The target was a DUF6894 family protein from Bradyrhizobium.

Target sequence: MEHAARLGILELMPKYFFHVHSAKPSHDEVGEDLPDDETAWRAATRLVGEVMRDINGKFRPGQDWSLEVTNEARKPIYFITIGSRKLA

Starting binder sequence: MEITIRFKKLSLDDGDEIIEIRVNIYHWDDDGDLYEYEFVFIFNDDKLVNILKRVRESLEEILKLMLKQ

Computed backbone of the complex, before any changes:
């Protein structure tokens, strides 16, 4: 708090946290300095794309994936879940 | 390929508003297997036009990856 002015330029950028919940959950304790919510959304979409590439469109039972994006106030602003199942 | 999109707007008791967009994509892969992919996007208290733009952008990326193979 008292050192909020150390990196004045970085202090002007909002910070976003990306929490992944899967079989191997990941809590983002560091965060990412991004200029706005739209940039955070594009980053979230990129993460979704990486998951889709990993599953290569194939069924993976029990491997639900979710992402929660929070802003600096720890308020959730985006939440994405991905599930897949083979139907036939 | 079939894609269904459901829009739901929920008003919470504390005055918060949640917008949920649920997208189900039904896709036959190269092996002839039928898969259902469910993407649930939840946005907290934002303008509808921004939410629709975000979902469109995400769906474009998702579909590009699914159809690329």
């Amino acid at each position: 708090m008292e050192h909020a002015a150390r990196l004045g330029i970085l202090e002007l950028m909002p910070k976003y946290f990306f929490h992944v919940h899967s079989a191997k959950p990941s809590h983002d304790e560091v965060g990412e300095d991004l200029p706005d919510d739209e940039t955070a959304w594009r980053a979230a979409t990129r993460l979704v794309g990486e998951v889709m590439r990993d599953i290569n469109g194939k069924f993976r039972p029990g491997q639900d994936w979710s992402l929660e994006v929070t802003n600096e106030a720890r308020k959730p602003i985006y939440f994405i879940t991905i599930g897949s199942r083979k139907l036939a | 390929m079939e894609i269904t999109i459901r829009f739901k707007k929920l008003s919470l008791d504390d005055g918060d508003e949640i917008i949920e967009i649920r997208v189900n994509i039904y896709h036959w892969d190269d092996d002839g297997d039928l898969y259902e992919y469910e993407f649930v996007f939840i946005f907290n208290d934002d303008k509808l036009v921004n939410i629709l733009k975000r979902v469109r952008e995400s769906l474009e990326e998702i579909l590009k990856l699914m159809l690329k193979q």

All structures and outcomes here were computed, and none has been tested experimentally.

## Mutant 1: V40I

When introduced into the starting binder, V40I had no appreciable effect on predicted binding. V40, in the binder's third strand, paired with target T81 through backbone hydrogen bonding, and isoleucine did the same. Its extra methyl group found no new contact. The starting design remained the incumbent.

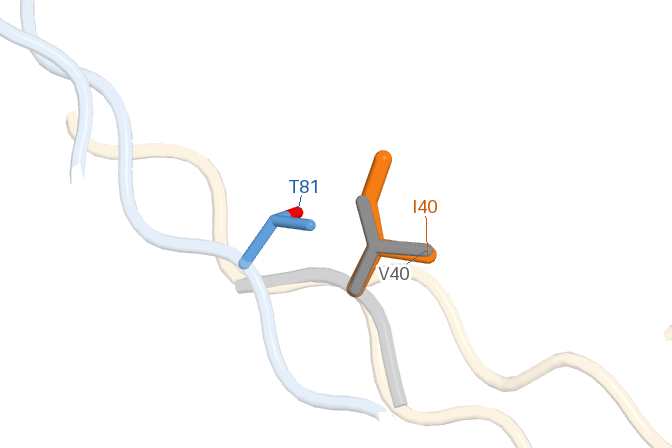
V40I beside target T81, with the old side chain in gray, the new one in orange and the target in blue. Each close-up shows one of several predicted models, with close polar atoms joined by dashes; the text counts only contacts that most of the models share.

## Mutant 2: L34F

L34F, compared with the incumbent, was predicted to enhance affinity. L34, early in the third strand, made backbone hydrogen bonds with target L87 and A88 and packed against L87. Phenylalanine kept all this and also packed against A88, while neighboring binder Y35 reached target P61. The broader ring probably covered the target's nonpolar chain end more fully. L34F was carried forward.

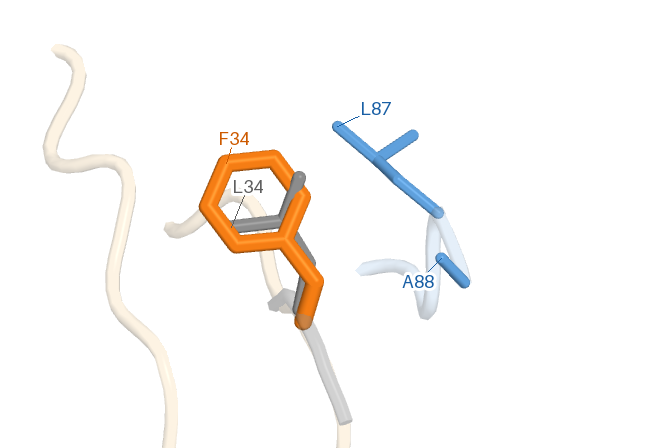
L34F with target L87 and A88.

## Mutant 3: L65E

Predicted affinity for the L65E mutant went up. L65, late in the binder's helix, lay against target G49, M52 and R53, and glutamate retained the last two contacts. Elsewhere, binder Y35 and E57 gained hydrogen bonds to target R60 and W41, respectively, and binder D46 came near the like-charged target E38. A polar side chain may suit the neighborhood of R53 better than leucine, although E65 formed no salt bridge. This mutant became the incumbent.

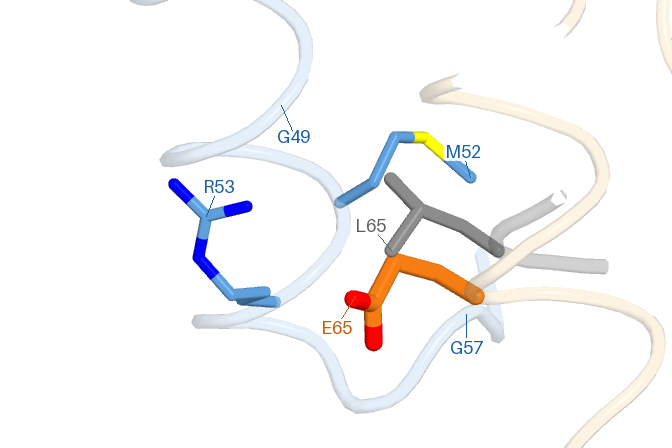
L65E with target G49, M52, R53 and G57.

## Mutant 4: I62N

I62N was likely a major setback. I62, on the binder's helix, packed against target V48 and M52. Asparagine still touched V48 and hydrogen-bonded to the backbone of target G49, but lost M52. Among other shifts, the Y35 bond to target R60 and a salt bridge from binder E61 to target R53 disappeared. Placing an amide against a nonpolar patch probably cost more than the new hydrogen bond repaid. I62 stayed.

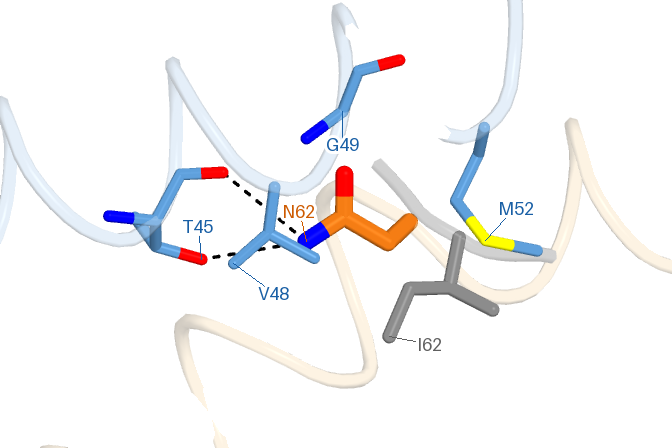
I62N with target T45, V48, G49 and M52.

## Mutant 5: R54H

When introduced into the incumbent, R54H severely impaired predicted binding. From the binder's helix, R54 formed a salt bridge with target E38, hydrogen-bonded through a backbone atom with target W41, and packed against W41 and Y78. Histidine kept the packing and gained a hydrogen bond to Y78, but lost both original polar contacts. Being shorter and mostly uncharged, it was presumably unable to stand in for arginine at the acidic E38. R54 was retained.

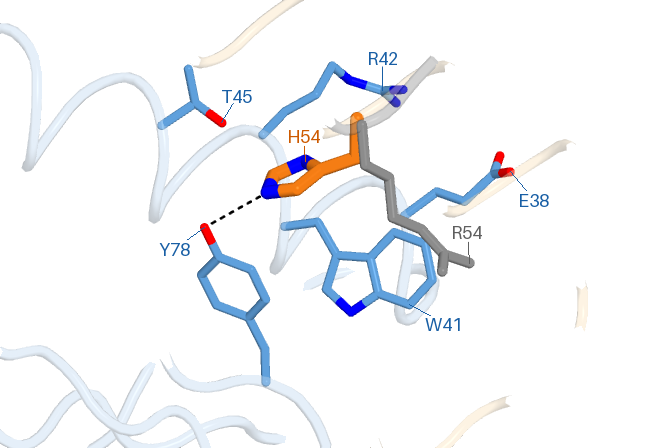
R54H with target E38, W41, R42, T45 and Y78.

## Mutant 6: V40I

V40I, now compared with an incumbent carrying L34F and L65E, was predicted to preserve affinity. Either side chain left this strand position with only its backbone pairing to target T81. Valine stayed.

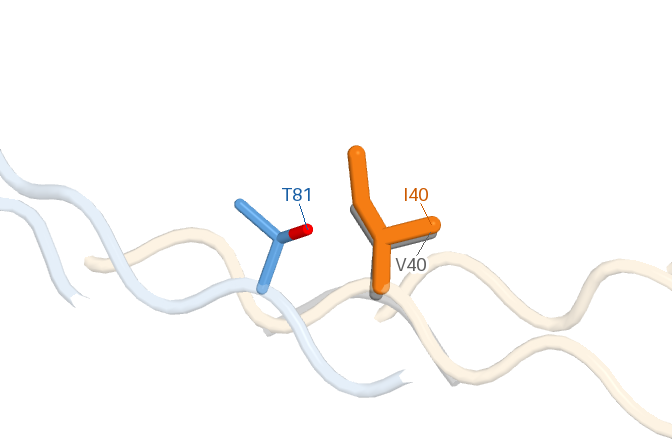
V40I with target T81.

## Mutant 7: Y35F

Predicted affinity for the Y35F mutant went down. Y35, in the binder's third strand, hydrogen-bonded to target R60 and packed against R60 and K86. Phenylalanine kept the packing and added target R85, but had no hydroxyl for the bond. Binder Q69 also lost contact with target K58. The hydroxyl probably helped the ring sit among these basic residues, and the replacement was dropped.

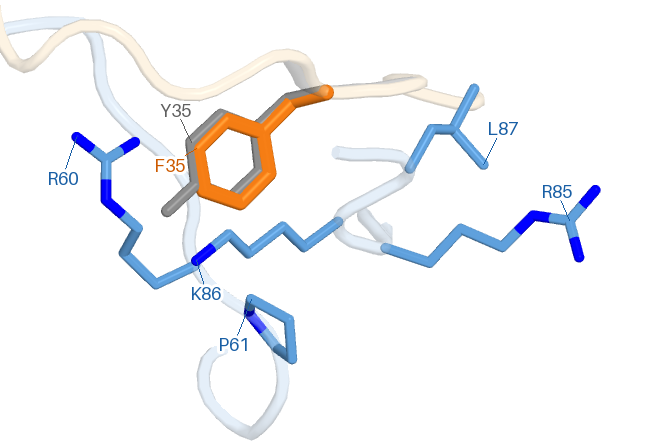
Y35F with target R60, P61, R85, K86 and L87.

## Mutant 8: E57Q

E57Q was likely a wash. E57, on the binder's helix, hydrogen-bonded to target W41, and the similarly shaped glutamine did too, suggesting that the charge was dispensable here. Binder Q69 again let go of target K58, so that loss alone was unlikely to explain the Y35F result. The incumbent was unchanged.

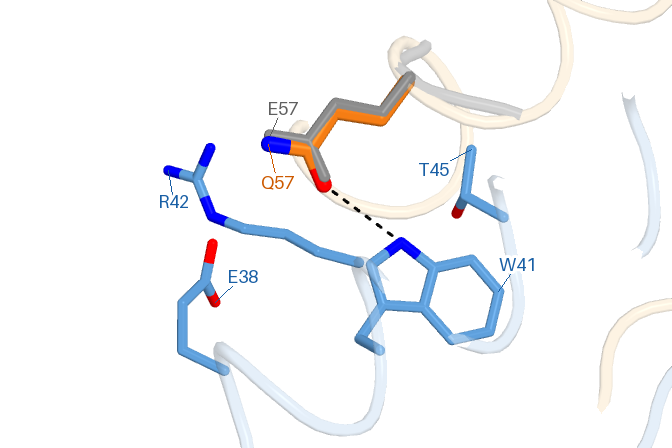
E57Q with target E38, W41, R42 and T45.

## Mutant 9: E38M and E61R

When introduced together, E38M and E61R impaired predicted binding. In the binder's third strand, M38 kept the backbone pairing with target G83 and added packing against G83 and S84. On the helix, R61 touched target T45 but gave up the salt bridge that E61 had made with target R53. The Y35 bond to target R60 was also lost. Reversing a charge near an arginine was a plausible cause, but neither replacement was tried alone. Both were discarded.

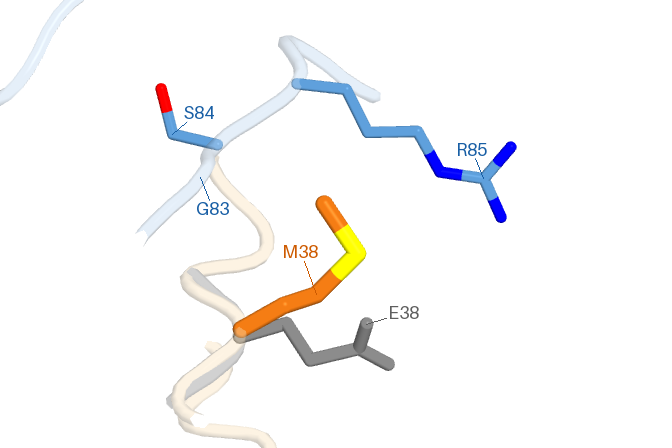
E38M with target G83, S84 and R85.

## Mutant 10: F41L and S58F

F41L with S58F, compared with the incumbent, was predicted to enhance affinity. In the binder's third strand, L41 packed against target W41 and I80, as F41 had. On the helix, S58 had only grazed target W41, T45 and V48, whereas F58 packed against all three and reached I80.

Nearby, binder E57 traded its hydrogen bond to target W41 for packing against R42, and binder E61 lost its salt bridge. Binder Y37 gained contact with target M52 as I62 lost it. The new ring plausibly filled a hydrophobic gap, with the smaller leucine making room, but their contributions could not be separated. Both were carried forward.

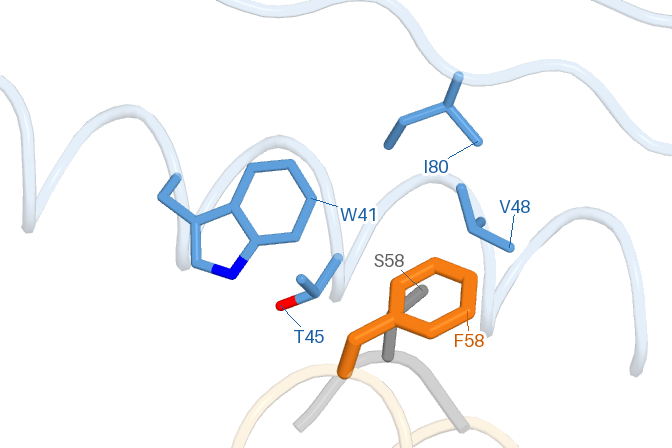
S58F with target W41, T45, V48 and I80.

## Mutant 11: F58M

Predicted affinity for the F58M mutant stayed about the same. Methionine reached the same target residues as phenylalanine (W41, T45, V48 and I80), although binder I62 slipped off target V48. A flexible nonpolar chain apparently served this helix position as well as a ring. F58 remained.

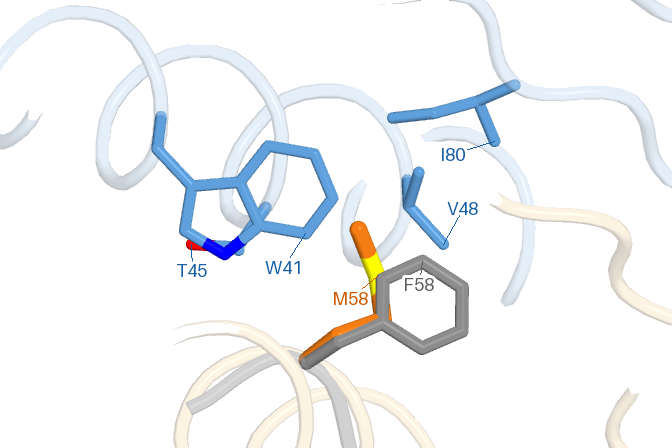
F58M with target W41, T45, V48 and I80.

## Mutant 12: F34Y

F34Y likely made little difference. Tyrosine reproduced the binder strand's backbone bonds and packing with target L87 and A88, and its hydroxyl found no partner. This fit the idea that the ring was the useful feature. The incumbent kept F34.

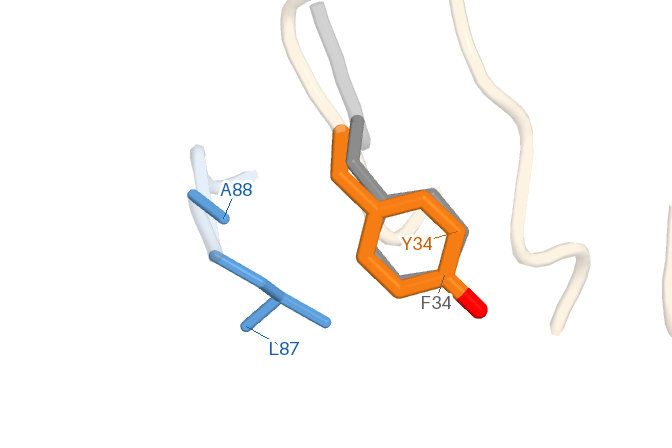
F34Y with target L87 and A88.

## Mutant 13: E36K

When introduced into the incumbent, E36K had little effect on predicted binding. E36, in the third strand, paired with the backbone of target R85, formed a salt bridge with its side chain, and packed against R85 and L87. Lysine kept the backbone pairing and the L87 contact but set a positive charge beside R85. Tolerance of this reversal suggested that the salt bridge contributed little. E36K was not adopted.

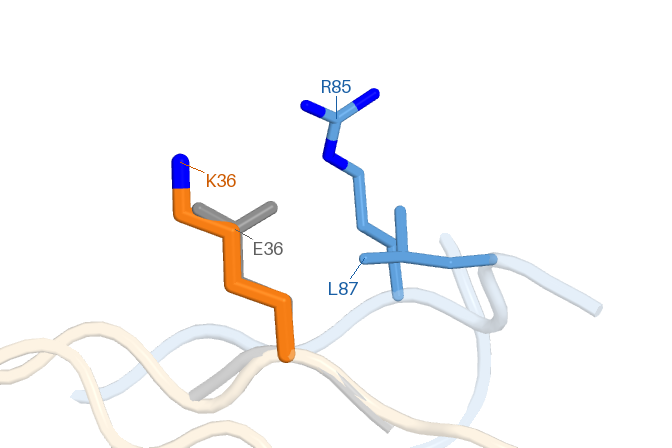
E36K with target R85 and L87.

## Mutant 14: E36D

E36D, compared with the incumbent, was predicted to preserve affinity. The shorter acid kept the backbone pairing and salt bridge with target R85 and the contact with L87, though it and binder Y35 no longer packed against R85. With glutamate, aspartate and lysine faring alike, their shared contacts seemed to matter more than charge. E36 stayed.

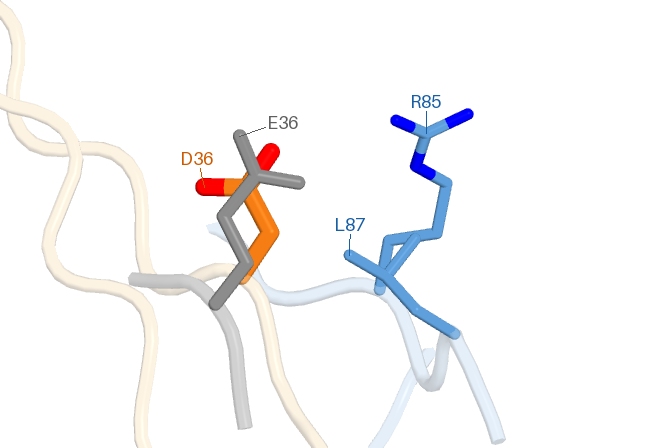
E36D with target R85 and L87.

## Mutant 15: M66Y

Predicted affinity for the M66Y mutant was essentially unchanged. M66, near the end of the binder's helix, rested on target M52, while tyrosine made no lasting contact with the target. Binder E65 also lost M52, and binder E61 regained its salt bridge to target R53. Either these changes offset each other or the peripheral packing counted for little. M66 was kept.

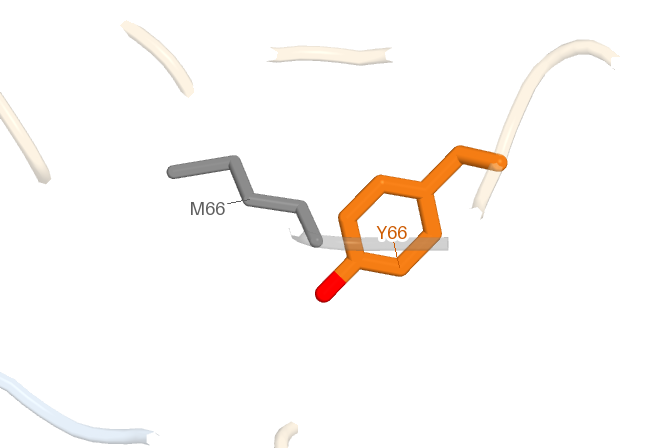
M66Y, with the old binder overlaid on the new pose and no target residue near enough to draw.

## Mutant 16: F58L

F58L was likely a wash. From the binder's helix, leucine packed against target W41, T45 and V48 but fell short of I80, and binder E61 lost contact with target G49. Three different hydrophobic residues had now performed similarly at position 58, so reaching I80 appeared optional. The incumbent stood.

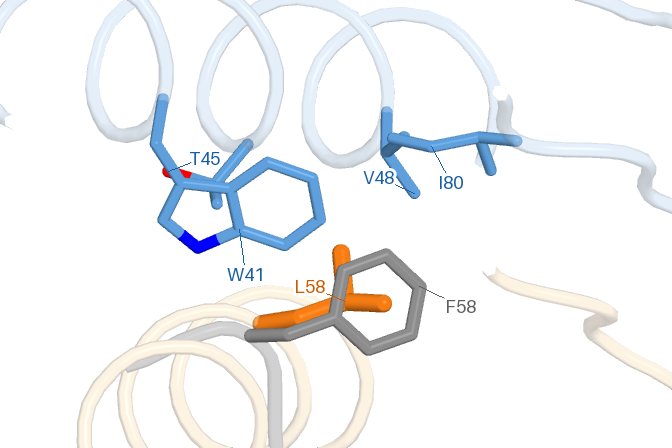
F58L with target W41, T45, V48 and I80.

## Mutant 17: V40I

When introduced alongside the neighboring F41L and the other retained replacements, V40I again left predicted binding about the same. The position still offered only backbone pairing with target T81, which either branched residue could supply. V40 remained.

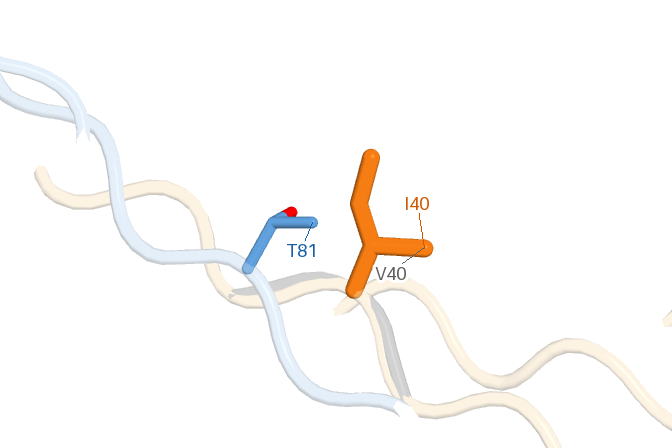
V40I with target T81.

## Mutant 18: E65N

E65N, compared with the incumbent, was predicted to preserve affinity. On the binder's helix, E65 now packed against target G49, M52 and R53. Asparagine kept M52, lost G49 and hydrogen-bonded to R53, while binder E61 formed a salt bridge with that arginine. The earlier predicted gain over leucine therefore seemed to reflect polarity more than negative charge. E65 was retained.

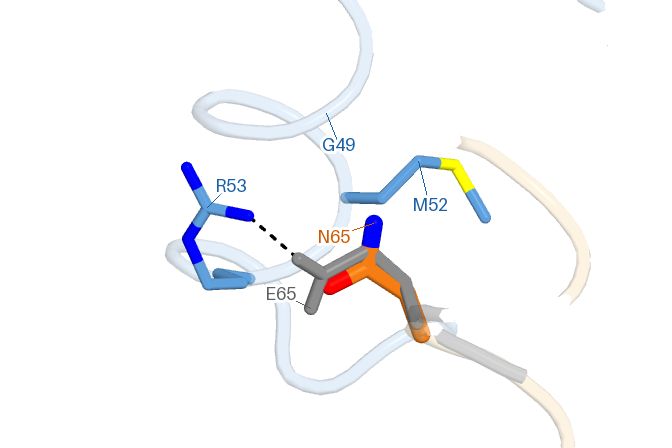
E65N with target G49, M52 and R53.

## Mutant 19: N44F

Predicted affinity for the N44F mutant held steady. N44, at the end of the binder's third strand, hydrogen-bonded to the backbone of target P76. Phenylalanine instead packed against P76 and I77. Among other shifts, binder R54 gained a hydrogen bond to target Y78, and binder F58 lost target T45. The exchange of polar for nonpolar contact appeared roughly even, and N44 stayed.

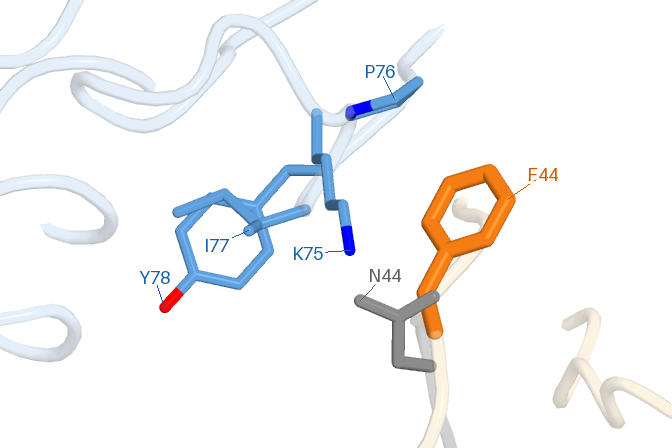
N44F with target K75, P76, I77 and Y78.

## The resulting design

The best design was mutant 10, carrying L34F, F41L, S58F and L65E. It was predicted to bind far better than the starting binder, and its interface was modelled with confidence.

Final binder sequence: MEITIRFKKLSLDDGDEIIEIRVNIYHWDDDGDFYEYEFVLIFNDDKLVNILKRVREFLEEILKEMLKQ

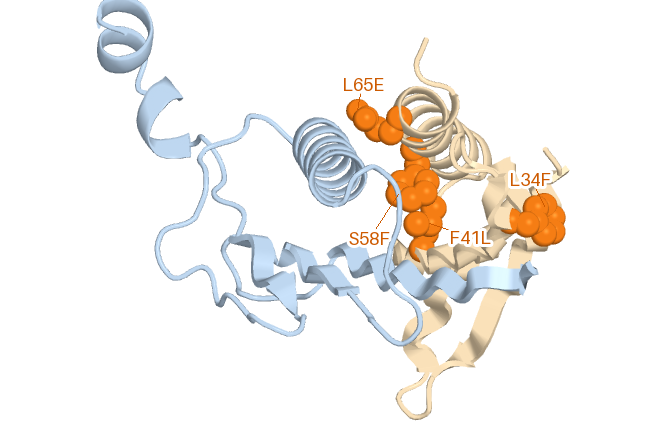
The whole final complex, with the target in pale blue, the binder in pale orange and side chains that differ from the start as orange spheres.

## What this target wants

The predictions favored a binder that pairs a strand with the target's terminal strand and lays a helix against the target's helix. Binder positions 34, 36, 38, 40 and 42 supplied backbone hydrogen bonds along target F79 to A88. An aromatic ring was preferred at 34, and tyrosine over phenylalanine at 35, although its bond to target R60 was absent from the final model.

The hydrophobic center lay around target W41, V48, M52, Y78, I80 and I82. Binder F39 and F43 packed there but were never varied. The models favored leucine at 41 combined with phenylalanine at 58, where methionine or leucine also served. They also favored isoleucine at 62, arginine at 54 opposite target E38, and a polar residue at 65 beside target R53. Binder positions 36, 40, 44, 57 and 66 tolerated the replacements tried without a predicted gain.

The predictions argued most strongly against histidine at 54 and asparagine at 62, even though each made a new hydrogen bond. They also disfavored removing the hydroxyl at 35 and combining E38M with E61R in the binder.